Redesigning a minibinder for a STAS domain

The target was a STAS domain-containing protein from unclassified Candidatus Eisenbacteria.

Target sequence: MSSTFAPQPRVALVMNLDLSHGRHGATARIELHERDQGRVALVQLGGWLDAVALGRLEDTLRDLELRGVSQLLLDCAAVRHIDYRLVPALVAALDRFEVRAGGCVVCGLSNYLRDLFRLAGCESSMRCWPSAAELLEPPAAPEPGRERAS

Starting binder sequence: MRRYRRLFQEGSGSFRFEIEREDGAKLTVKLSEDEDGDWVVTSDVTAPEDDSSLIRLALDNFEEFAALLLSEPNPRMRRFGRELLREIRRLFGR

The predicted pose of the binder on its target:
């Protein structure tokens, strides 16, 4: 462990992807983690999910699958809105990832978003789990540690 | 191919590297120290008008930044470029 002249620092990679254009744009912040159980993608969605954003998300999830990601944690805490008519397509995309790649965990759905799922007839398809902590066991890096590490 | 590259220092211990592509998309790679002294390399990808993969675009930025570092006369920068490539391969390789 280091003094003022620490060993060369570790490198963390973050992708901030715009899923759609404009001020109502949706975003995805993605980190990859290599675990004993396989490669995990932490995907933090934000903004307004319209049809363009959903299409980009579908393409992105497919790309992650082809790159060997077997577990997806989809954090929806920053999603402000989705057109409820798109919810079945979103659920279908998540189901495809789960079937093809291995697993998918959704967290952070607000009560408002859960109501939209209900309005869309997708209440029984909700995949809101409390945490993927067991799937993301340390020692890999962390978004949690970033804010608190000092 | 890319139009130009620029390196900006944005404060103590951080700087930003910008790539503007011929199709007009902005691809930003940021290098900063986090609170633990580790380096965070962030690739910001604005959605292009075509159907290009956003992940591929982000990886192209990481790889292009690594290539720039490997061409530096400073040996510390070349070593960082090699470490960046290793991390890219570790996380994005099949």
């Amino acid at each position: 462990m280091s003094s003022t002249f620490a060993p060369q620092p570790r490198v963390a990679l973050v992708m901030n992807l715009d899923l759609s254009h404009g001020r109502h744009g949706a975003t995805a912040r993605i980190e990859l983690h290599e675990r004993d159980q396989g490669r995990v993608a932490l995907v933090q969605l934000g903004g307004w999910l319209d049809a363009v954003a959903l299409g980009r998300l579908e393409d992105t999830l497919r790309d992650l699958e082809l790159r060997g990601v077997s577990q997806l944690l989809l954090d929806c805490a920053a999603v402000r809105h989705i057109d409820y008519r798109l919810v079945p397509a979103l659920v279908a995309a998540l189901d495809r990832f789960e079937v093809r790649a291995g697993g998918c965990v959704v967290c952070g759905l607000s009560n408002y978003l859960r109501d939209l799922f209900r309005l869309a007839g997708c209440e029984s398809s909700m995949r809101c789990w409390p945490s993927a902590a067991e799937l993301l066991e340390p020692p890999a890096a962390p978004e949690p540690g970033r804010e608190r590490a000092s | 191919m890319r139009r130009y590259r620029r390196l900006f220092q944005e404060g103590s211990g951080s700087f930003r590297f910008e790539i503007e592509r011929e199709d007009g998309a902005k691809l930003t790679v940021k290098l900063s120290e986090d609170e633990d002294g580790d380096w965070v390399v962030t690739s910001d990808v604005t959605a292009p008008e075509d159907d290009s993969s956003l992940i591929r675009l982000a990886l192209d930025n990481f790889e292009e930044f690594a290539a720039l570092l490997l061409s530096e006369p400073n040996p510390r920068m070349r070593r960082f470029g090699r470490e960046l490539l290793r991390e890219i391969r570790r996380l994005f390789g099949r």

Nothing here was measured: the structures were computed, and each shift in binding reflects how a structure prediction model scored that variant's interface.

The first trial made the change R94Q at the binder's C-terminus, and predicted affinity held about steady. Arg94 had only grazed the target's Leu66 and Arg67, and glutamine grazed just Leu66. Removing a positive charge near an arginine can be useful, but this residue was probably too peripheral to matter. The starting binder remained the parent sequence.

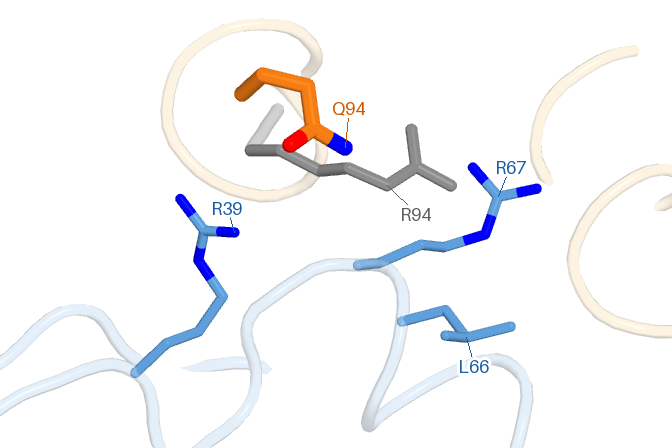
R94Q beside the target's Arg39, Leu66 and Arg67, with the old side chain gray, the new one orange and target residues blue. Here and below, any dashes link polar atoms that lie close in one sampled model; the discussion ignores those that don't recur across predictions.

The second trial, L31A in the binder's third strand, was superior by the score. Neither leucine nor alanine made steady contact with the target. Elsewhere, the binder's Arg79 and Glu83 took over from its Trp39 in packing against the target's Pro9, and its Gly93 lost a backbone hydrogen bond to the target's Arg39. A smaller side chain may have let the binder settle differently, though the contacts offered no direct explanation. L31A entered the parent sequence.

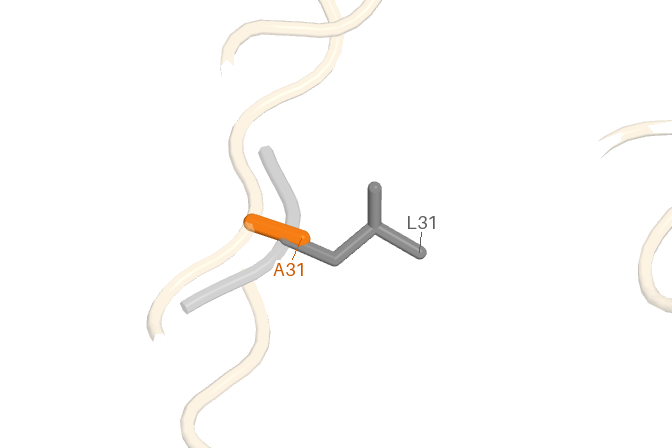
L31A, with no target residue near enough to be drawn.

The third trial combined S43A, F62M and E83L, and predicted affinity rose. Position 43 lay in the binder's fourth strand, which paired with a target strand, and alanine kept serine's backbone hydrogen bonds to the target's Val14 and Asn16. In the first helix, Phe62 had packed against the target's Leu13 and Met15, which methionine only brushed. In the second helix, Leu83 kept glutamate's contact with the target's Pro9 and added Gln8. The binder also gained contacts from Thr46, Glu49 and Leu59 to the target's Asp18, Val52 and Met15, respectively. Leucine plausibly suited a nonpolar proline ring better than a charged group did, but no single change could be credited. All three joined L31A in the parent sequence.

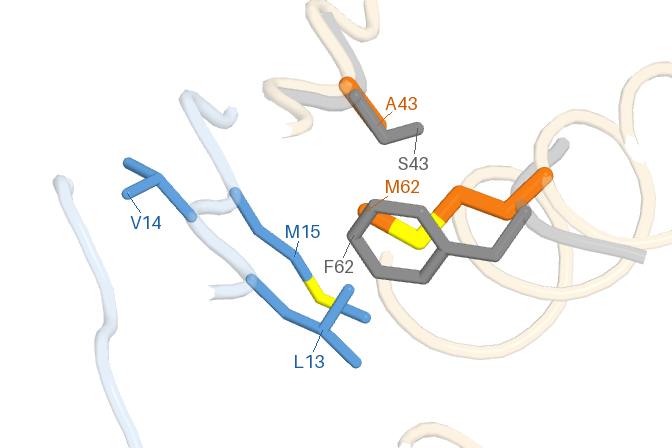
S43A and F62M with the target's Leu13, Val14 and Met15.

With D44Q, L54I and F92W in the fourth trial, predicted affinity fell. The binder's Asp44 had hydrogen-bonded to the target's Asn16, and the longer glutamine reached Asp18 too. Ile54 packed against the target's Leu17 and Arg56, as leucine had. Phe92, ending the binder's second helix, had rested on the target's nonpolar Leu13, Met15 and Leu32, whereas tryptophan gave up Leu13 and reached Ile30 and Leu64. The binder's Ser53 also lost its hydrogen bond to the target's Asp63. Reaching more residues had not meant a better fit, and the parent sequence stayed.

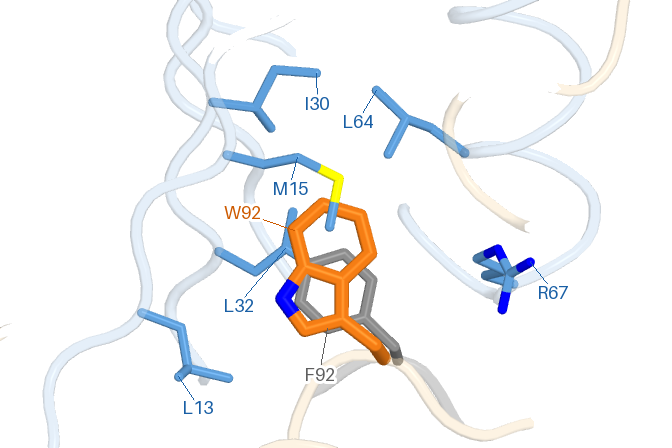
F92W among the target's Leu13, Met15, Ile30, Leu32, Leu64 and Arg67.

The fifth trial brought A43I, L59F and L91M, and was far inferior by the score. Ile43 kept the strand pairing and added packing against the target's Met15, but Phe59 lost leucine's contact with that same residue. The binder's Leu91 had packed against the target's Leu32 and His33, and methionine traded His33 for Arg39. The binder's Phe92 slipped off the target's Leu13. Larger side chains may have crowded the area around Met15, and a new salt bridge from the binder's Arg90 to the target's Glu34 did not rescue the design. The set was discarded.

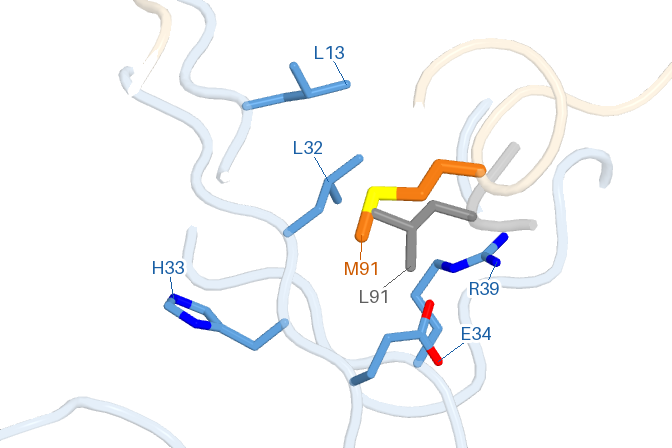
L91M with the target's Leu13, Leu32, His33, Glu34 and Arg39.

Predicted affinity dropped steeply in the sixth trial, with G37K, L54I and L84F. Each new residue roughly repeated the old contacts: Lys37 skimmed the target's Pro9, Ile54 met its Leu17 and Arg56, and Phe84 skimmed its Val11 and Leu13. Elsewhere, the binder's Thr42 and Ile55 lost packing against the target's Val14 and Leu64. Losing a flexible glycine or enlarging a helix residue might have strained the binder, but the cause was unclear, and none of the changes was kept.

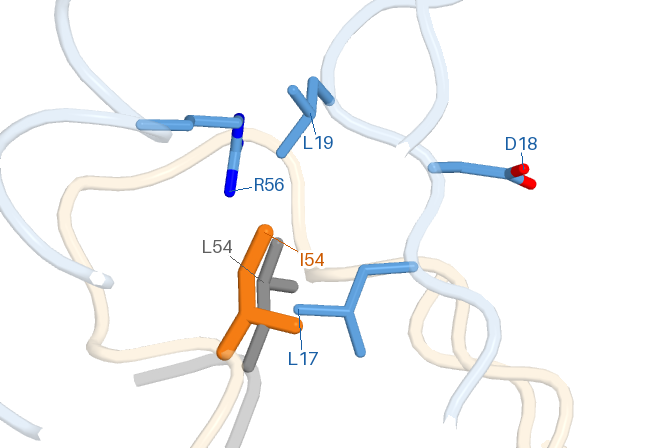
L54I near the target's Leu17, Asp18, Leu19 and Arg56.

The seventh trial made only V45L, and predicted affinity fell sharply. In the pairing strand, both valine and leucine formed backbone hydrogen bonds with the target's Asn16 and Asp18 and packed against its Leu17, so the contacts did not explain the loss. Valine branches next to the backbone and favors strands, and I would infer that its compact shape mattered here. It stayed in the parent sequence.

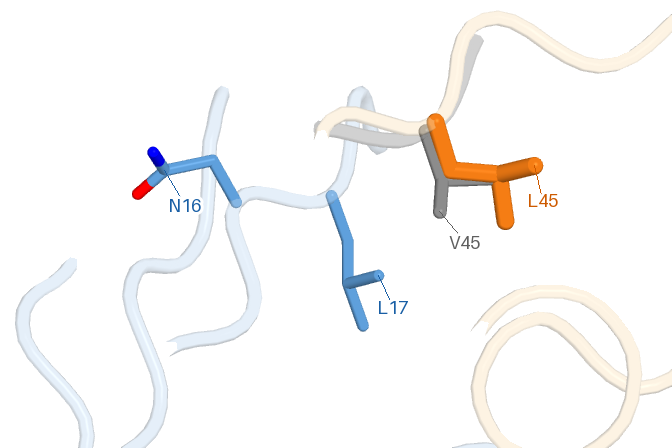
V45L beside the target's Asn16 and Leu17.

V41Y, M62W and G93E made up the eighth trial, which scored far below the parent sequence. Tyr41 kept valine's backbone bonds to the target's Ala12 and Val14 and added packing against Val11 and Leu13. Trp62 lay against the target's Leu13, Val14 and Met15, where methionine had made only light contact. Glu93, like glycine, hardly reached the target's Arg39. Meanwhile the binder's Phe80 lost the target's Val11. Two large rings may have overfilled the space along the paired strands, and the changes were dropped.

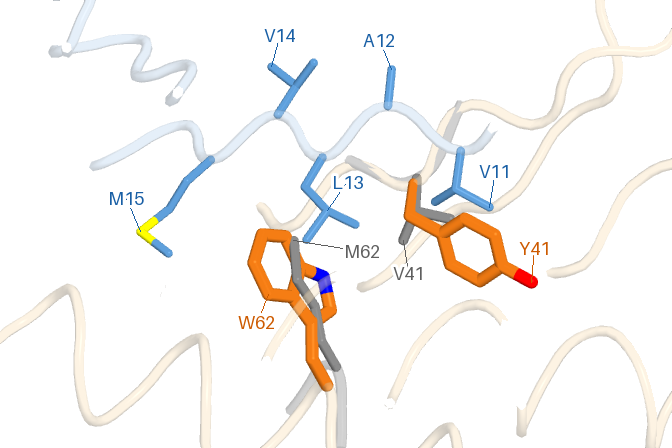
V41Y and M62W along the target's Val11, Ala12, Leu13, Val14 and Met15.

In the ninth trial, D38F, W39Y and F92L sent predicted affinity far down. Phe38 still packed against the target's Arg10 but lacked aspartate's hydrogen bond to its backbone. Tyr39 preserved tryptophan's backbone pairing with the target's Arg10 and Ala12. Leu92 lost phenylalanine's packing against the target's Leu13, Met15 and Leu32, along with a backbone hydrogen bond to Arg67. That vacated nonpolar patch looked like the likeliest cause. The parent sequence was retained.

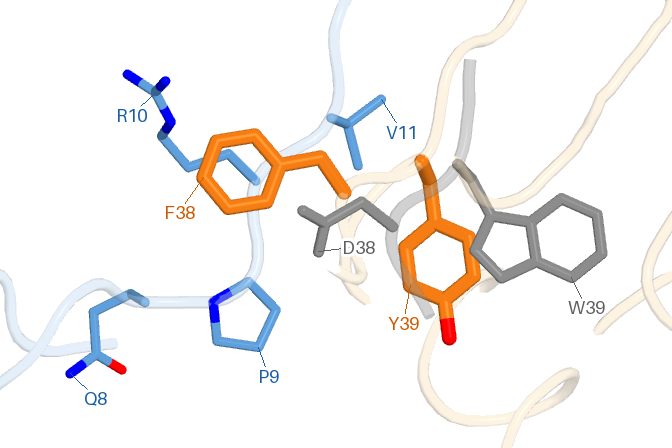
W39Y and D38F with the target's Gln8, Pro9, Arg10 and Val11.

The tenth trial took D38F alone and came out about level by the score. The hydrogen bond to the backbone of the target's Arg10 again disappeared while the packing remained, and the binder's Leu83 and Arg86 let go of the target's Gln8. Those contacts seemed dispensable, which pointed to W39Y, F92L or the combination as the source of the previous loss. D38F was not adopted.

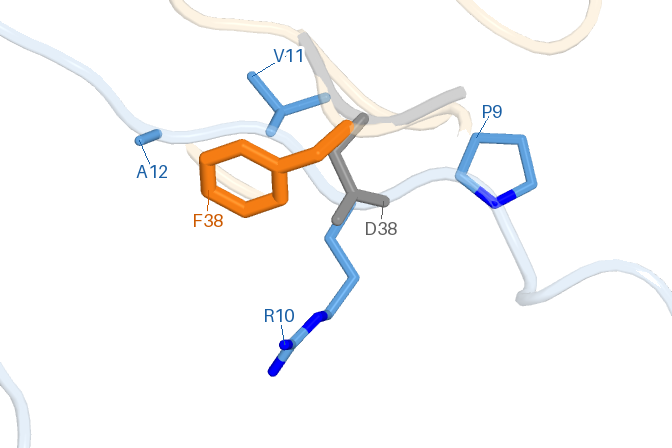
D38F beside the target's Pro9, Arg10, Val11 and Ala12.

For the eleventh trial, R79E, E87A and F92L, the fall in predicted affinity was large. All lay in the binder's second helix. Glu79 lost arginine's faint contact with the target's Gln8 and Pro9, while Ala87 still packed against its Val11 and Leu13, as glutamate had. Leu92 once more left the target's Leu13, Met15 and Leu32, and the binder's Leu59 came off Met15 too. Leucine appeared too short to replace the ring at 92, and the set was rejected.

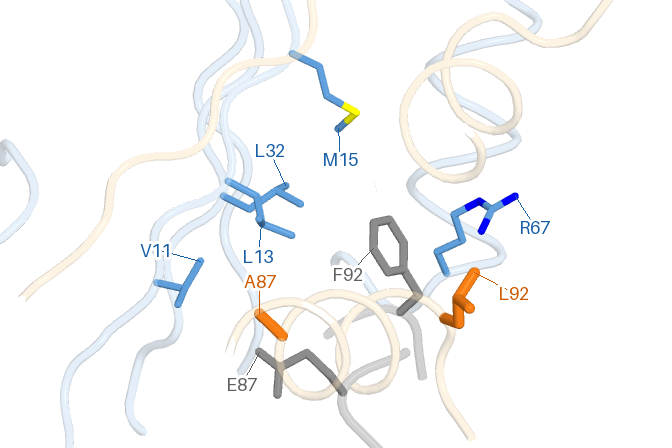
F92L and E87A with the target's Val11, Leu13, Met15, Leu32 and Arg67.

R79E by itself, the twelfth trial, left predicted affinity essentially unchanged. Glutamate brushed the target's Gln8 and Pro9 just as arginine had, so charge seemed unimportant at this edge. That shifted suspicion for the preceding drop toward F92L and E87A. The parent sequence kept Arg79.

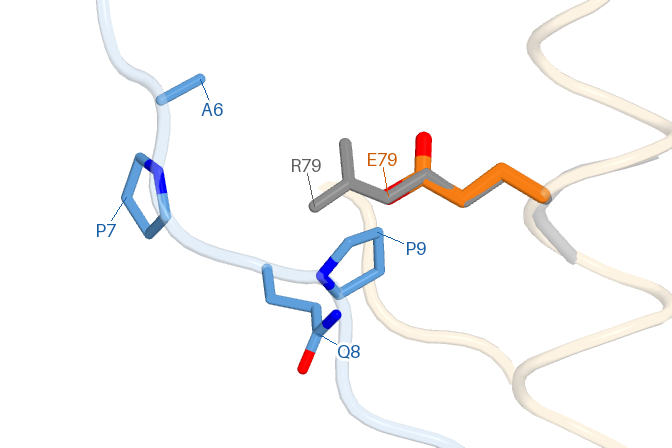
R79E near the target's Ala6, Pro7, Gln8 and Pro9.

The thirteenth trial joined A47L, D50P and R79M, and proved much inferior by the score. In the loop after the pairing strand, Ala47 had lightly touched the target's His21 and Arg56, and leucine lightly touched Asp18 and His21 instead. Pro50 kept aspartate's backbone hydrogen bond to the target's Arg56, and Met79 just reached its Pro9. The binder's Glu49 lost the target's Val52. Such small differences explained little, although added bulk and a rigid proline could have distorted the loop. Nothing was carried forward.

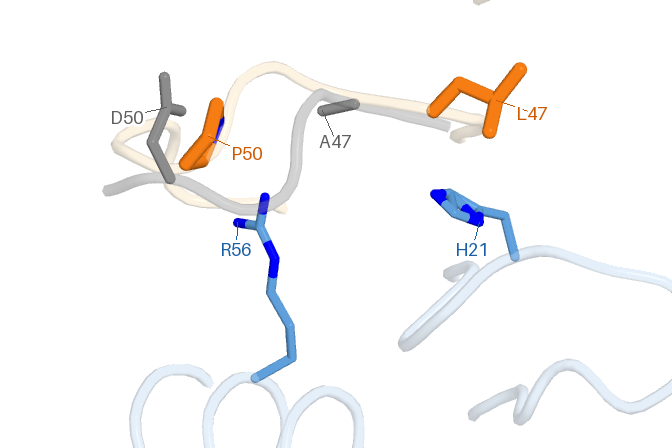
A47L and D50P with the target's His21 and Arg56.

Predicted affinity fell heavily with W39Y, V40T and L91N in the fourteenth trial. Tyr39 kept the strand pairing and gained the target's Pro9, while Thr40, like valine, only skimmed its Ala12 and Val14. Asn91 retained the target's Leu32 and the backbone bond to its Arg39, but lost His33. A polar amide was plausibly a poor partner for Leu32, yet W39Y had now appeared in two large drops and could not be cleared. The parent sequence stood.

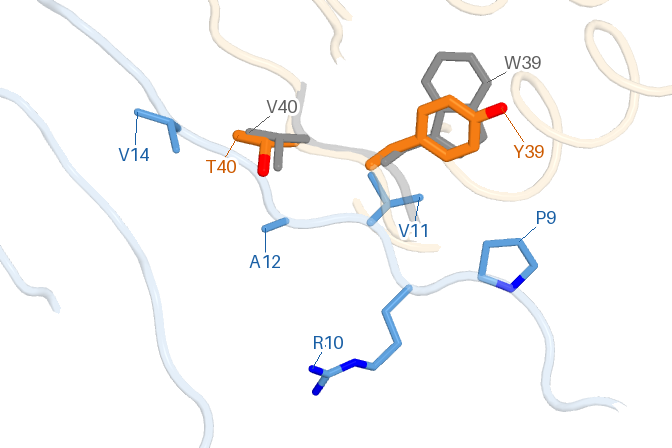
W39Y and V40T along the target's Pro9, Arg10, Val11, Ala12 and Val14.

The fifteenth trial, V45Q with E49V and L84Y, was also far inferior by the score. Gln45 kept valine's backbone bonds and its contact with the target's Leu17, but the neighboring binder residue, Thr46, lost its hydrogen bond to the target's Asp18. Val49 lost glutamate's packing against the target's Val52, while Tyr84 pressed on its Leu13, which leucine had only grazed. The result fitted a preference for compact valine at 45, without isolating it. These changes were set aside.

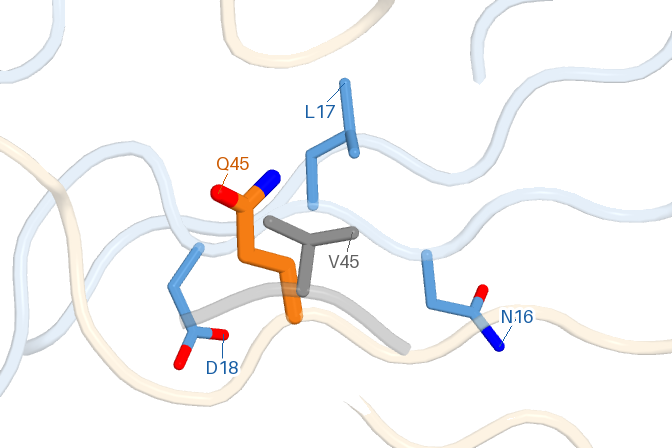
V45Q beside the target's Asn16, Leu17 and Asp18.

In the sixteenth trial, L54K, L83S and E87V lowered predicted affinity greatly. Leu54 had packed against the target's Leu17 and Arg56. Lysine kept Leu17 and reached Asp18, but put a positive charge close to Arg56. Nearby, the binder's Val45 and Thr46 lost hydrogen bonds to the target's Asp18, and its Pro48 lost one to Arg56, suggesting that repulsion had loosened this end of the interface. Ser83 replaced leucine's packing on the target's Gln8 with hydrogen bonds to Gln8 and the Pro9 backbone. Val87 kept the target's Leu13 but lost Val11. None was retained.

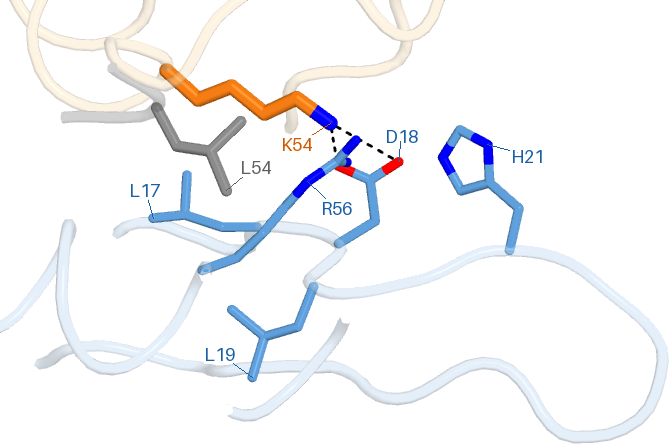
L54K among the target's Leu17, Asp18, Leu19, His21 and Arg56.

The best design overall was therefore the one from the third trial, carrying L31A, S43A, F62M and E83L. Its predicted affinity was far above the start's, and its interface was modelled with confidence.

Final binder sequence: MRRYRRLFQEGSGSFRFEIEREDGAKLTVKASEDEDGDWVVTADVTAPEDDSSLIRLALDNMEEFAALLLSEPNPRMRRFGRLLLREIRRLFGR

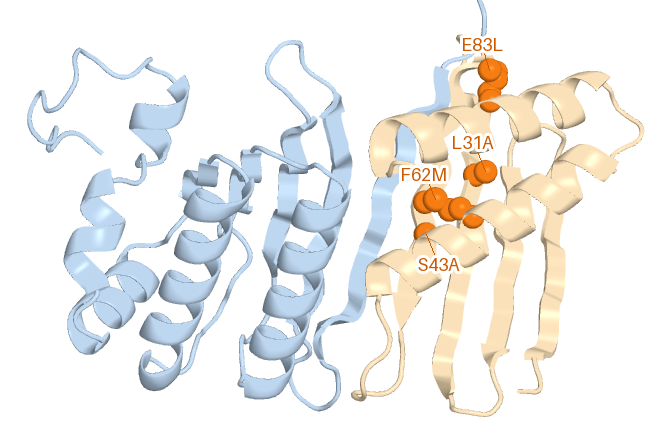
The final complex, with the target pale blue, the binder pale orange and the side chains that differ from the start as orange spheres.

So what did the predictions favor against this target? The foundation was a binder strand, through residues 39, 41, 43 and 45, paired backbone to backbone with the target from Arg10 to Asp18. Valine at 45 had the clearest support, and the best design also had compact side chains at 41 and 43, with tryptophan at 39. Around that strand, the predictions favored nonpolar side chains of matching size: Phe92 on the target's Leu13, Met15 and Leu32, Leu91 on its Leu32 and His33, Leu54 on its Leu17, Ile55 and Leu59 on its Met15, and Leu83 on its Pro9. Away from the interface, alanine was preferred to leucine at binder position 31, while positions 38, 79 and 94 each tolerated a quite different residue.

The predictions argued against crowding the paired strands with large side chains, shrinking or enlarging the binder's Phe92, replacing its Leu91, and adding positive charge beside the target's Arg56. Those warnings came from combined changes and so remained inferences. Extra contacts repeatedly accompanied lower predicted affinity, suggesting that fit mattered more than reach.